# Minibinder design against a DUF1893 domain-containing protein

The target is a DUF1893 domain-containing protein from an Oscillospiraceae bacterium.

Target sequence: MIDRAVELLSKGECTVVAITTSNEVITGNGTSVRPLFEIVEKNQEALSGGAVADRVIGKAAACLLCRSKVSSVFAYLMSEPALKLLDKYKISVSYEKLVKAIMNRNGTDLCPMEKTVADVEDINECFEKIKEFIKSTPPPERI

Starting binder sequence: QDELTAAEWHDYIDLRYEMMGVIRRDRERGRGRGSRRERFERYLARFRELLRGEGMSPDRQERFARRFAEYLEEMLAALDQ

In silico complex, binder last:
């Protein structure tokens, strides 16, 4: 299940791939955590036990994945806070590269989404903060 | 050292992923023709153009290009099988 999600991700056509226990393939394309948020919001029950492959998984993405009760995840880039949270929820994790944090472009601070959830311990509160961030931040005009 | 910072890894992954899309779209449209060596040189050159557009220092551009070259070599070999 996860190996197929990783293969589909590698095709360069979508930024996130989810596969359900019923073998349904759900894809998203976009920036930040937004495509993953849309997938988990629309498919809450269907994702339980599933697999997700994403380009980058920070703490915000990890909260969404834990809340959806997925069984396995992969990222090209994963942050240590994300790994810690996924391990706490006993999700199987693989990645190409682990980093201390998901940083802004200049490397001077956390990226804005990660900063929003950095100090949040409750995953349901985290979900609501991510939802509010997305509502207050319009999507980029291009991918 | 050639080690990337956390911010550089994020930038590199995003730019590499963009190139994966370029390469796949070229194959679908019949524009990814030529020997593996010719395709490698062409896509590495396009990646270097992408890096220049990002306003990176010459040193960072070279470190990213070296990492991409290794990835590109493996990717093209896998696509040809």
């Amino acid at each position: 299940m996860i190996d197929r999600a990783v293969e589909l991700l590698s095709k360069g056509e979508c930024t996130v791939v989810a596969i359900t226990t019923s073998n349904e393939v759900i894809t998203g394309n976009g920036t930040s955590v937004r495509p993953l948020f849309e997938i988990v919001e629309k498919n809450q029950e269907a994702l339980s036990g599933g697999a997700v492959a994403d380009r980058v998984i920070g703490k915000a993405a990890a909260c969404l994945l834990c809340r959806s009760k997925v069984s396995s995840v992969f990222a090209y880039l994963m942050s240590e806070p994300a790994l810690k949270l996924l391990d706490k929820y006993k999700i199987s994790v693989s990645y190409e590269k682990l980093v201390k944090a998901i940083m802004n472009r200049n490397g001077t601070d956390l990226c804005p989404m990660e900063k929003t959830v950095a100090d949040v311990e409750d995953i349901n509160e985290c979900f609501e903060k991510i939802k509010e961030f997305i509502k207050s931040t319009p999507p980029p005009e291009r991918i | 050292q050639d080690e990337l910072t956390a911010a550089e890894w994020h930038d590199y992954i995003d730019l590499r992923y963009e190139m994966m899309g370029v390469i796949r779209r070229d194959r679908e449209r019949g524009r990814g023709r030529g020997s593996r060596r010719e395709r490698f040189e062409r896509y590495l050159a396009r990646f270097r153009e992408l890096l220049r557009g990002e306003g990176m220092s010459p040193d960072r551009q070279e470190r990213f290009a070296r990492r991409f070259a290794e990835y590109l070599e493996e990717m093209l070999a896998a696509l040809d099988q």

All structures and effects on binding described here are predicted by computation, and none is measured.

## The edge formed by target Ser10 to Glu13

The first mutant makes the edit M20L in the starting design, which serves as the reference. Met20, in the binder's helix 1, rests against target Ser10. The edit is predicted to be harmless but no help, and it is not kept. Leucine touches the same serine, so the two nonpolar side chains appear interchangeable here.

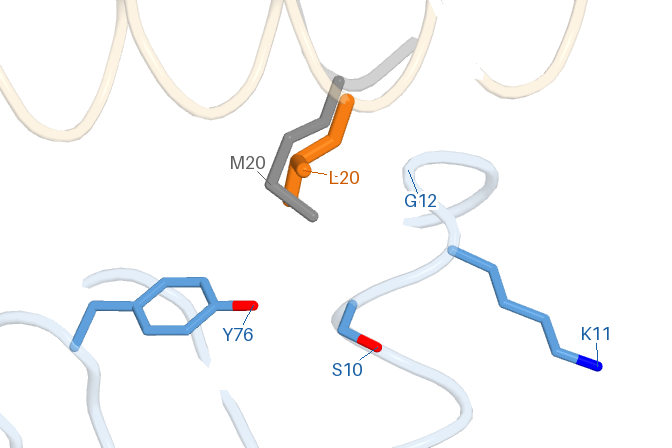
M20L beside target Ser10, Lys11, Gly12 and Tyr76, with the old side chain in gray, the new one in orange and target residues in blue. Here and below, any dashes link polar atoms that lie close in one sampled model; a bond that most other predictions lack is treated as absent in the text.

The next mutant combines R16M, Y17W, R24W and E28Q in helix 1. In the reference, Arg16 forms a salt bridge with target Glu96, while Tyr17 lies against target Gly12, Cys14, Thr15 and Arg55 and hydrogen-bonds to the Cys14 backbone. Arg24 touches target Lys11 and Glu13, and Glu28 sits near that same glutamate. The result is a large predicted loss. Both tryptophans preserve the old contacts and Gln28 has no lasting partner, but Met16 trades the salt bridge for contact with target Tyr76. That lost charge pair is a plausible cause, though the edits are not separated.

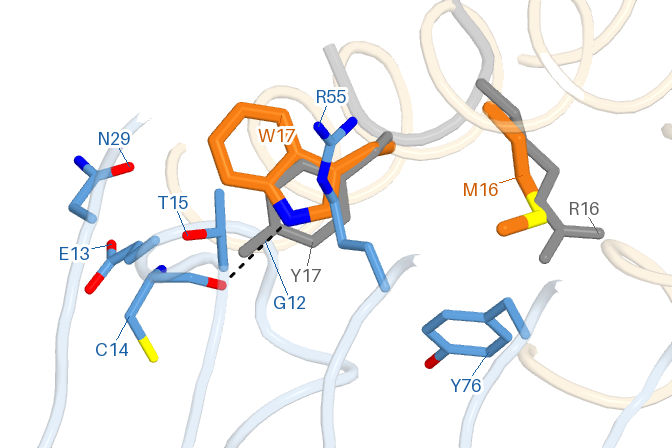
Y17W and R16M, with target residues including Cys14, Arg55 and Tyr76.

M75R changes a methionine in the binder's helix 3 that has no stable contact with the target. The mutant ranks level with the reference and is set aside. Arg75 reaches the backbone of target Ser10, but this hydrogen bond may only just repay the cost of ordering a flexible side chain.

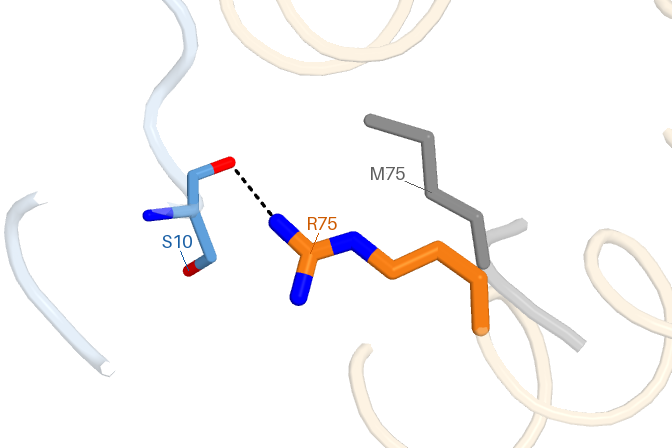
M75R and target Ser10.

E3Q, Y17F, R24K and E28K come together. Binder Glu3, in a loop, grazes target Lys97; Tyr17 bonds to the backbone of target Cys14; and Arg24 and Glu28 lie by target Glu13. The predicted effect is neutral, so the reference stands. Gln3 makes no lasting contact, and Phe17 gives up the hydrogen bond while adding target Leu9 and Tyr76. Lys24 bonds to the backbone of target Ser10, and Lys28 forms a salt bridge with target Glu13. These favorable-looking contacts do not explain the unchanged ranking.

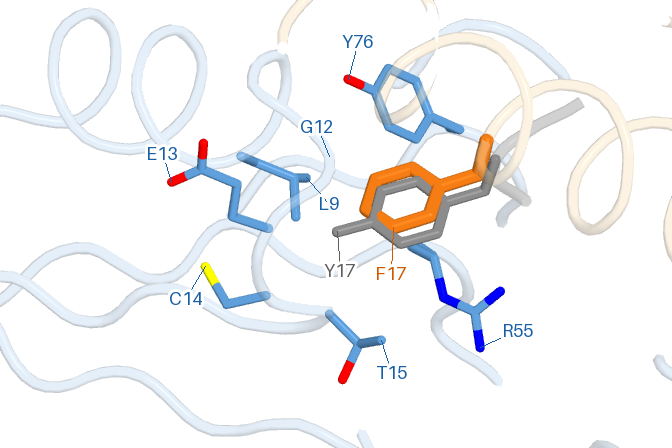
Y17F among target Leu9, Gly12, Cys14, Arg55 and Tyr76.

M20Q puts a polar amide in place of the binder methionine resting on target Ser10. This mutant ranks higher and becomes the reference. Gln20 hydrogen-bonds to the target's Ser10 backbone and to its Tyr76. Since leucine makes no difference here, the likely advantage is satisfying polar groups that a nonpolar side chain can only cover.

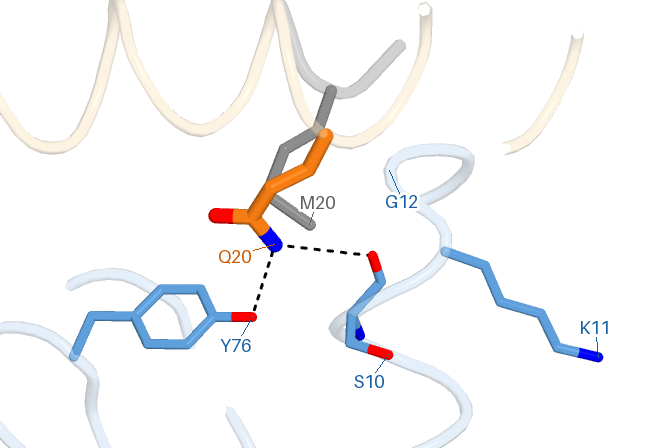
M20Q with target Ser10, Lys11, Gly12 and Tyr76.

R25K alters a helix 1 arginine that only brushes target Gly12 and Glu13. It is expected neither to help nor to hurt, and Arg25 stays. The lysine has no persistent partner, which suggests that this position is peripheral.

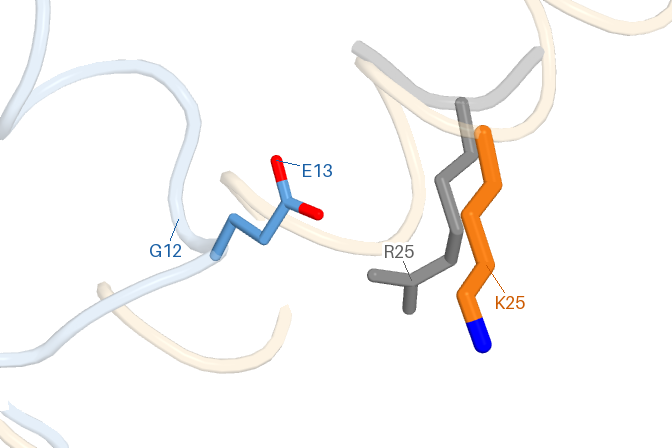
R25K near target Gly12 and Glu13.

## The start of the binder's helix 1

A6L enlarges the binder's Ala6, which sits against target Val99. The edit is predicted to be harmful and is dropped. Leu6 keeps that contact and also reaches target Met103, so the contacts alone do not account for the loss. Leucine may be too bulky for the helix to settle comfortably.

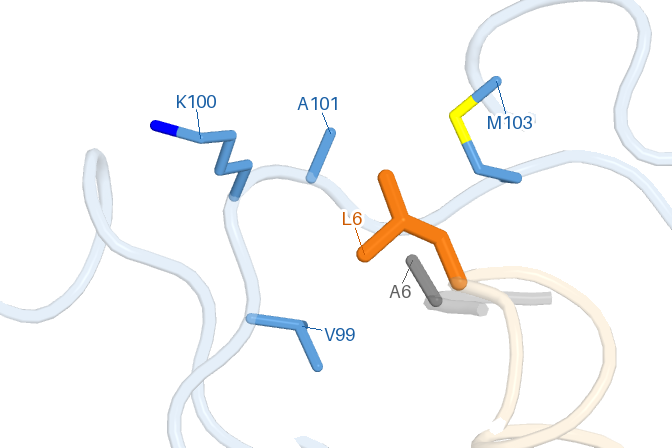
A6L beside target Val99, Lys100, Ala101 and Met103.

D11T replaces a binder aspartate that has no regular partner in the reference. The ranking hardly moves, and Asp11 is retained. Threonine finds no partner either, which probably explains the indifference.

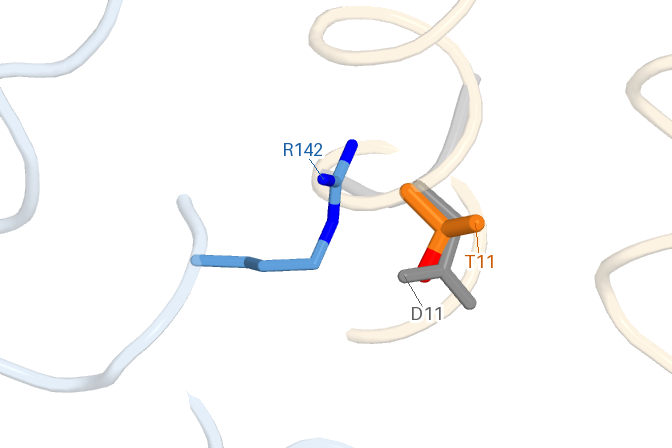
D11T and target Arg142.

Another mutant carries A6V, A7E, W9E and Y17F. Binder Ala6 touches target Val99, Ala7 skims the target loop from Met103 to Gly107, and Trp9 covers target Leu77, Lys97 and Val99. Tyr17 now bonds to the backbones of target Leu9 and Cys14. There is no predicted gain or loss, and the set is not adopted.

Val6 adds target Met103, the binder's new Glu7 touches target Gly107, and Glu9 loses target Leu77 but forms a salt bridge with Lys97. Phe17 keeps the ring's contacts without the hydrogen bonds. Elsewhere, binder Asp14 meets target Arg142, and binder Arg24 pairs with the target's Glu7. Gains and losses may be cancelling.

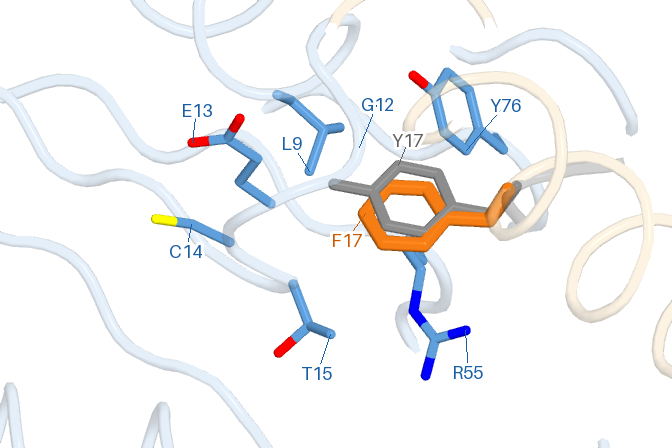
Y17F with target Leu9, Cys14, Thr15, Arg55 and Tyr76.

## Around target Arg55, Tyr76 and Glu96

Q20E puts a negative charge where the binder's glutamine bonds to target Ser10 and Tyr76. The predicted effect is strongly negative. Glu20 abandons those bonds for a salt bridge with target Arg55. Binder Tyr17 also loses its backbone hydrogen bonds and its contact with target Leu9, while binder Arg24 gains contact with target Glu13. A carboxylate cannot donate hydrogen bonds as an amide does, and its pull toward the arginine may disturb the surrounding network.

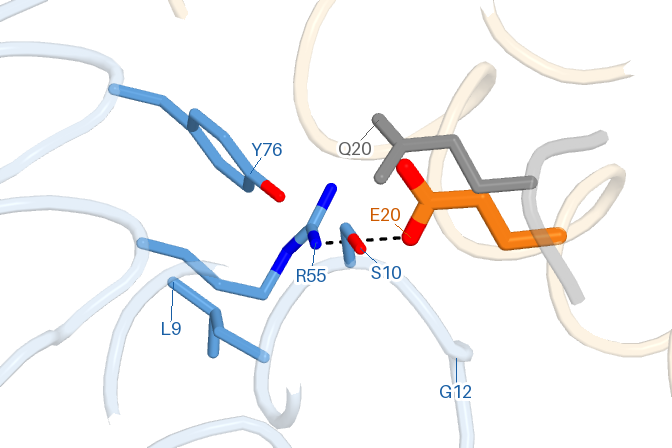
Q20E among target Leu9, Ser10, Gly12, Arg55 and Tyr76.

R16S shortens the binder arginine that pairs with target Glu96. The mutant ranks far lower, and no reliable bound arrangement emerges, so its contacts cannot be read. Serine has neither the reach nor the charge for that salt bridge, and this single edit suggests that Arg16 is an anchor.

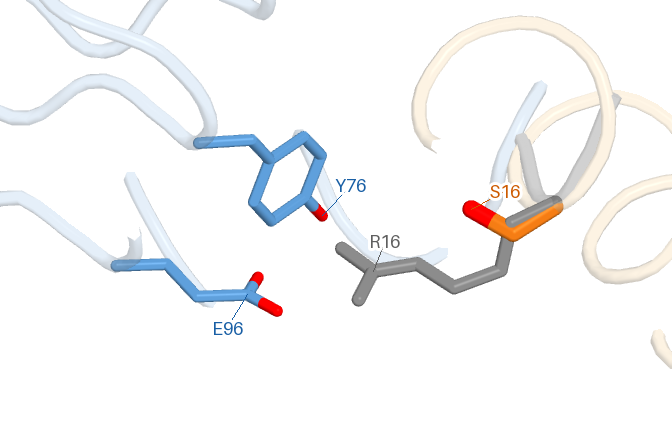
R16S laid onto the reference's pose, with target Tyr76 and Glu96.

A6K, H10V, R16M and Y17F are applied together. In the reference, Ala6 meets target Val99; His10 touches target Val56, Leu77 and Ile143; Arg16 pairs with target Glu96; and Tyr17 bonds to the target backbone at Leu9 and Cys14. The combination is expected to hurt badly. The binder's placement is too uncertain to assign contacts. Removing Arg16 is a likely contributor, since every mutant lacking it fares poorly, but the other edits may share the blame.

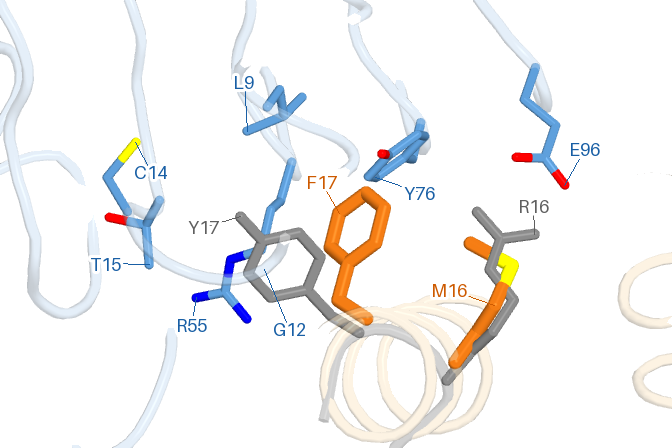
Y17F and R16M laid onto the reference's pose, with target Cys14, Arg55, Tyr76 and Glu96.

Y17F alone removes the hydroxyl from the binder tyrosine, which bonds to the backbones of target Leu9 and Cys14 and also lies against Gly12, Arg55 and Tyr76. This brings a predicted gain, and the mutant becomes the reference. Phe17 keeps the ring's neighbors and adds target Thr15. The ring may seat better without a hydroxyl, whose bonds perhaps fail to repay the cost of leaving water. In the earlier combinations, other differences may have masked this benefit.

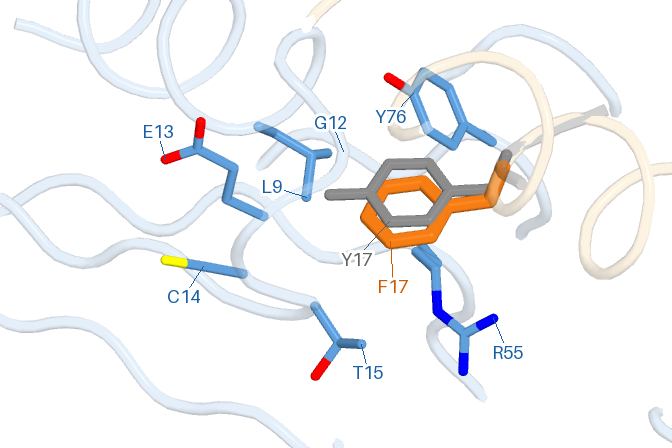
Y17F surrounded by target Leu9, Gly12, Cys14, Thr15, Arg55 and Tyr76.

## The flanks of the interface

H10Q and R24H in helix 1 are combined with R67A and M75R in helix 3. Binder His10 lies against target Val56, Leu77 and Ile143, and Arg24 bonds to target Ser10 and touches Lys11. Neither Arg67 nor Met75 holds on to the target. The predicted effect is positive, and all four edits enter the reference.

Gln10 touches target Leu77 and Ile102 and hydrogen-bonds to the Met103 backbone. His24 rests on target Lys11 and Glu13, while Ala67 stays out of contact. Arg75 forms a salt bridge with target Glu7 and a hydrogen bond with Ser10. The new polar links on both flanks plausibly help, but no single edit can be credited, and M75R alone is neutral in the starting design.

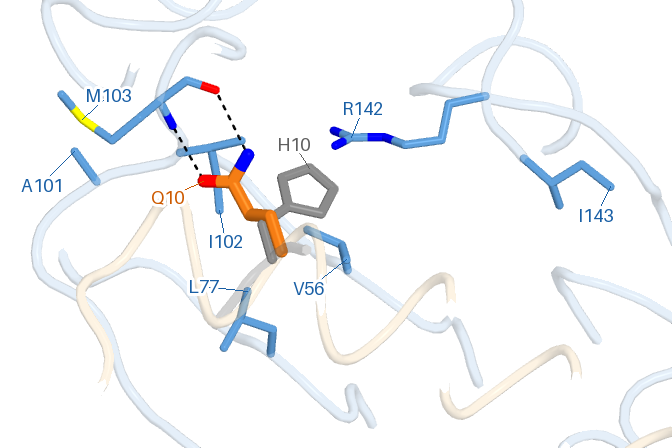
H10Q with target Val56, Leu77, Ile102, Met103 and Ile143.

D2R reverses the charge of a binder loop residue that has no settled contact with the target. The mutant ranks about the same and is not carried forward. Arg2 also remains free, so its charge probably matters little to the interface.

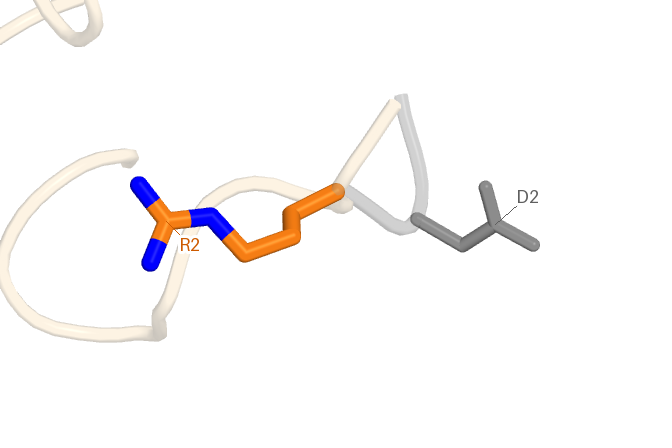
D2R, with the old binder laid onto the new pose and no target residue near enough to draw.

H24Y offers a larger ring where the binder's histidine meets target Lys11 and Glu13. The predicted effect is negligible, and His24 remains. Tyrosine touches the same residues, suggesting an edge position that tolerates extra size without rewarding it.

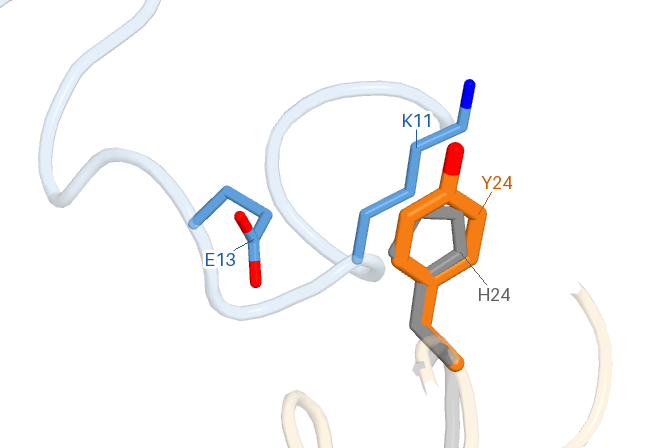
H24Y against target Lys11 and Glu13.

## The middle of the binder's helix 1

I13W replaces the binder isoleucine that leans on target Tyr76. The edit is predicted to be very harmful. Trp13 keeps that contact and extends to target Leu77 and Glu96, so lost contact is not the explanation. The bulky ring may crowd a close-fitting region, including the glutamate that binder Arg16 pairs with.

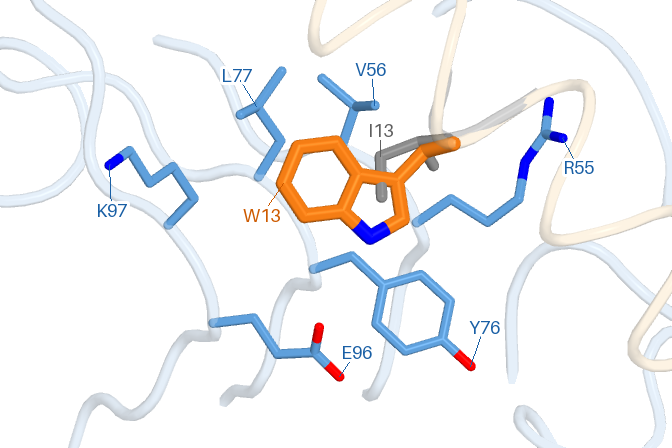
I13W among target Arg55, Val56, Tyr76, Leu77, Glu96 and Lys97.

Q10A, F17A, Q20M and R25M make up the next mutant. Binder Gln10 bonds to the backbone of target Met103, Phe17 occupies the patch around target Cys14 and Arg55, Gln20 bonds to target Ser10 and Tyr76, and Arg25 grazes target Glu13. The mutant ranks much lower than the reference.

Ala10 and Met20 make only glancing contacts, Ala17 retains just target Arg55, and Met25 has no lasting partner. The binder shifts, bringing its Ile13 against target Arg55 and Leu77 and separating its Arg75 from target Glu7 and Ser10. Losing the ring and the amide hydrogen bonds together probably loosens the fit, though their shares are unknown.

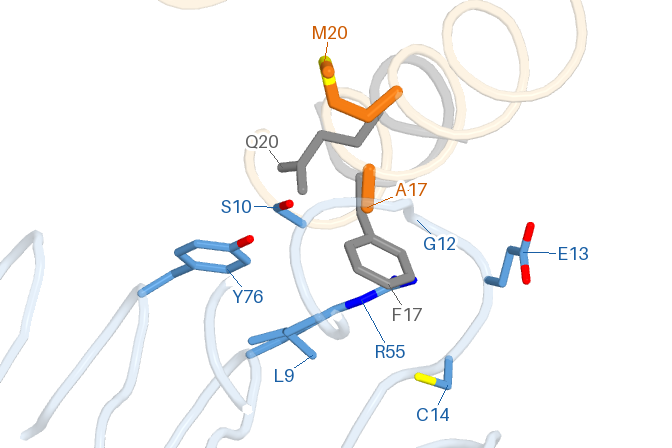
F17A and Q20M with target Leu9, Ser10, Cys14, Arg55 and Tyr76.

## The interface as a whole

The best design carries H10Q, Y17F, M20Q, R24H, R67A and M75R. It ranks far higher than the starting design, and its interface is predicted with confidence.

Final binder sequence: QDELTAAEWQDYIDLRFEMQGVIHRDRERGRGRGSRRERFERYLARFRELLRGEGMSPDRQERFARAFAEYLEERLAALDQ

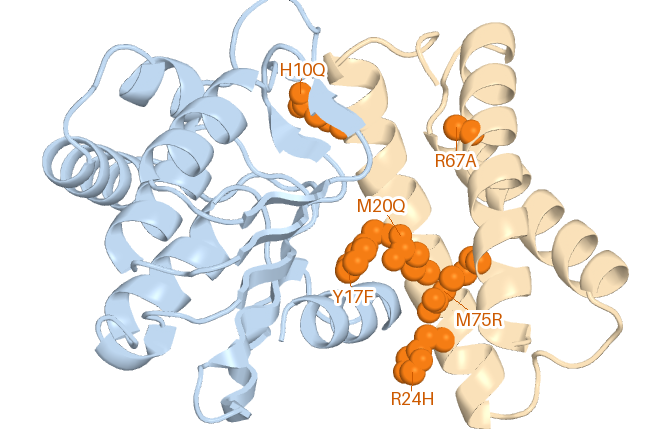
The final complex, with the target in pale blue, the binder in pale orange and side chains that differ from the start as orange spheres.

The predictions favor a binder whose helix 1 carries most of the interface, with the clearest evidence at positions 16, 17 and 20. They favor arginine at 16 to pair with target Glu96, phenylalanine at 17 for the patch lined by target Leu9, Cys14, Arg55 and Tyr76, and a neutral amide at 20 to hydrogen-bond with target Ser10 and Tyr76. Nonpolar side chains of modest size, Ala6 and Ile13, suit target Val99 and Tyr76 respectively.

Other modelled contacts support this core, though their individual value is not established. Binder Trp9 covers target Leu77 and Lys97, and binder Asp11 and Asp14 pair with target Arg142 and Arg55. On the flanks, binder Gln10 reaches the backbone of target Met103, and binder Arg75 reaches target Glu7 and Ser10. Binder positions 2, 11, 24 and 25 tolerate the single edits tried.

The predictions argue against removing Arg16, placing an acid at 20, enlarging 6 to leucine or 13 to tryptophan, and stripping out the ring at 17 together with the amides at 10 and 20. They favor side chains matched to their site in size and polarity over those that simply touch more of the target.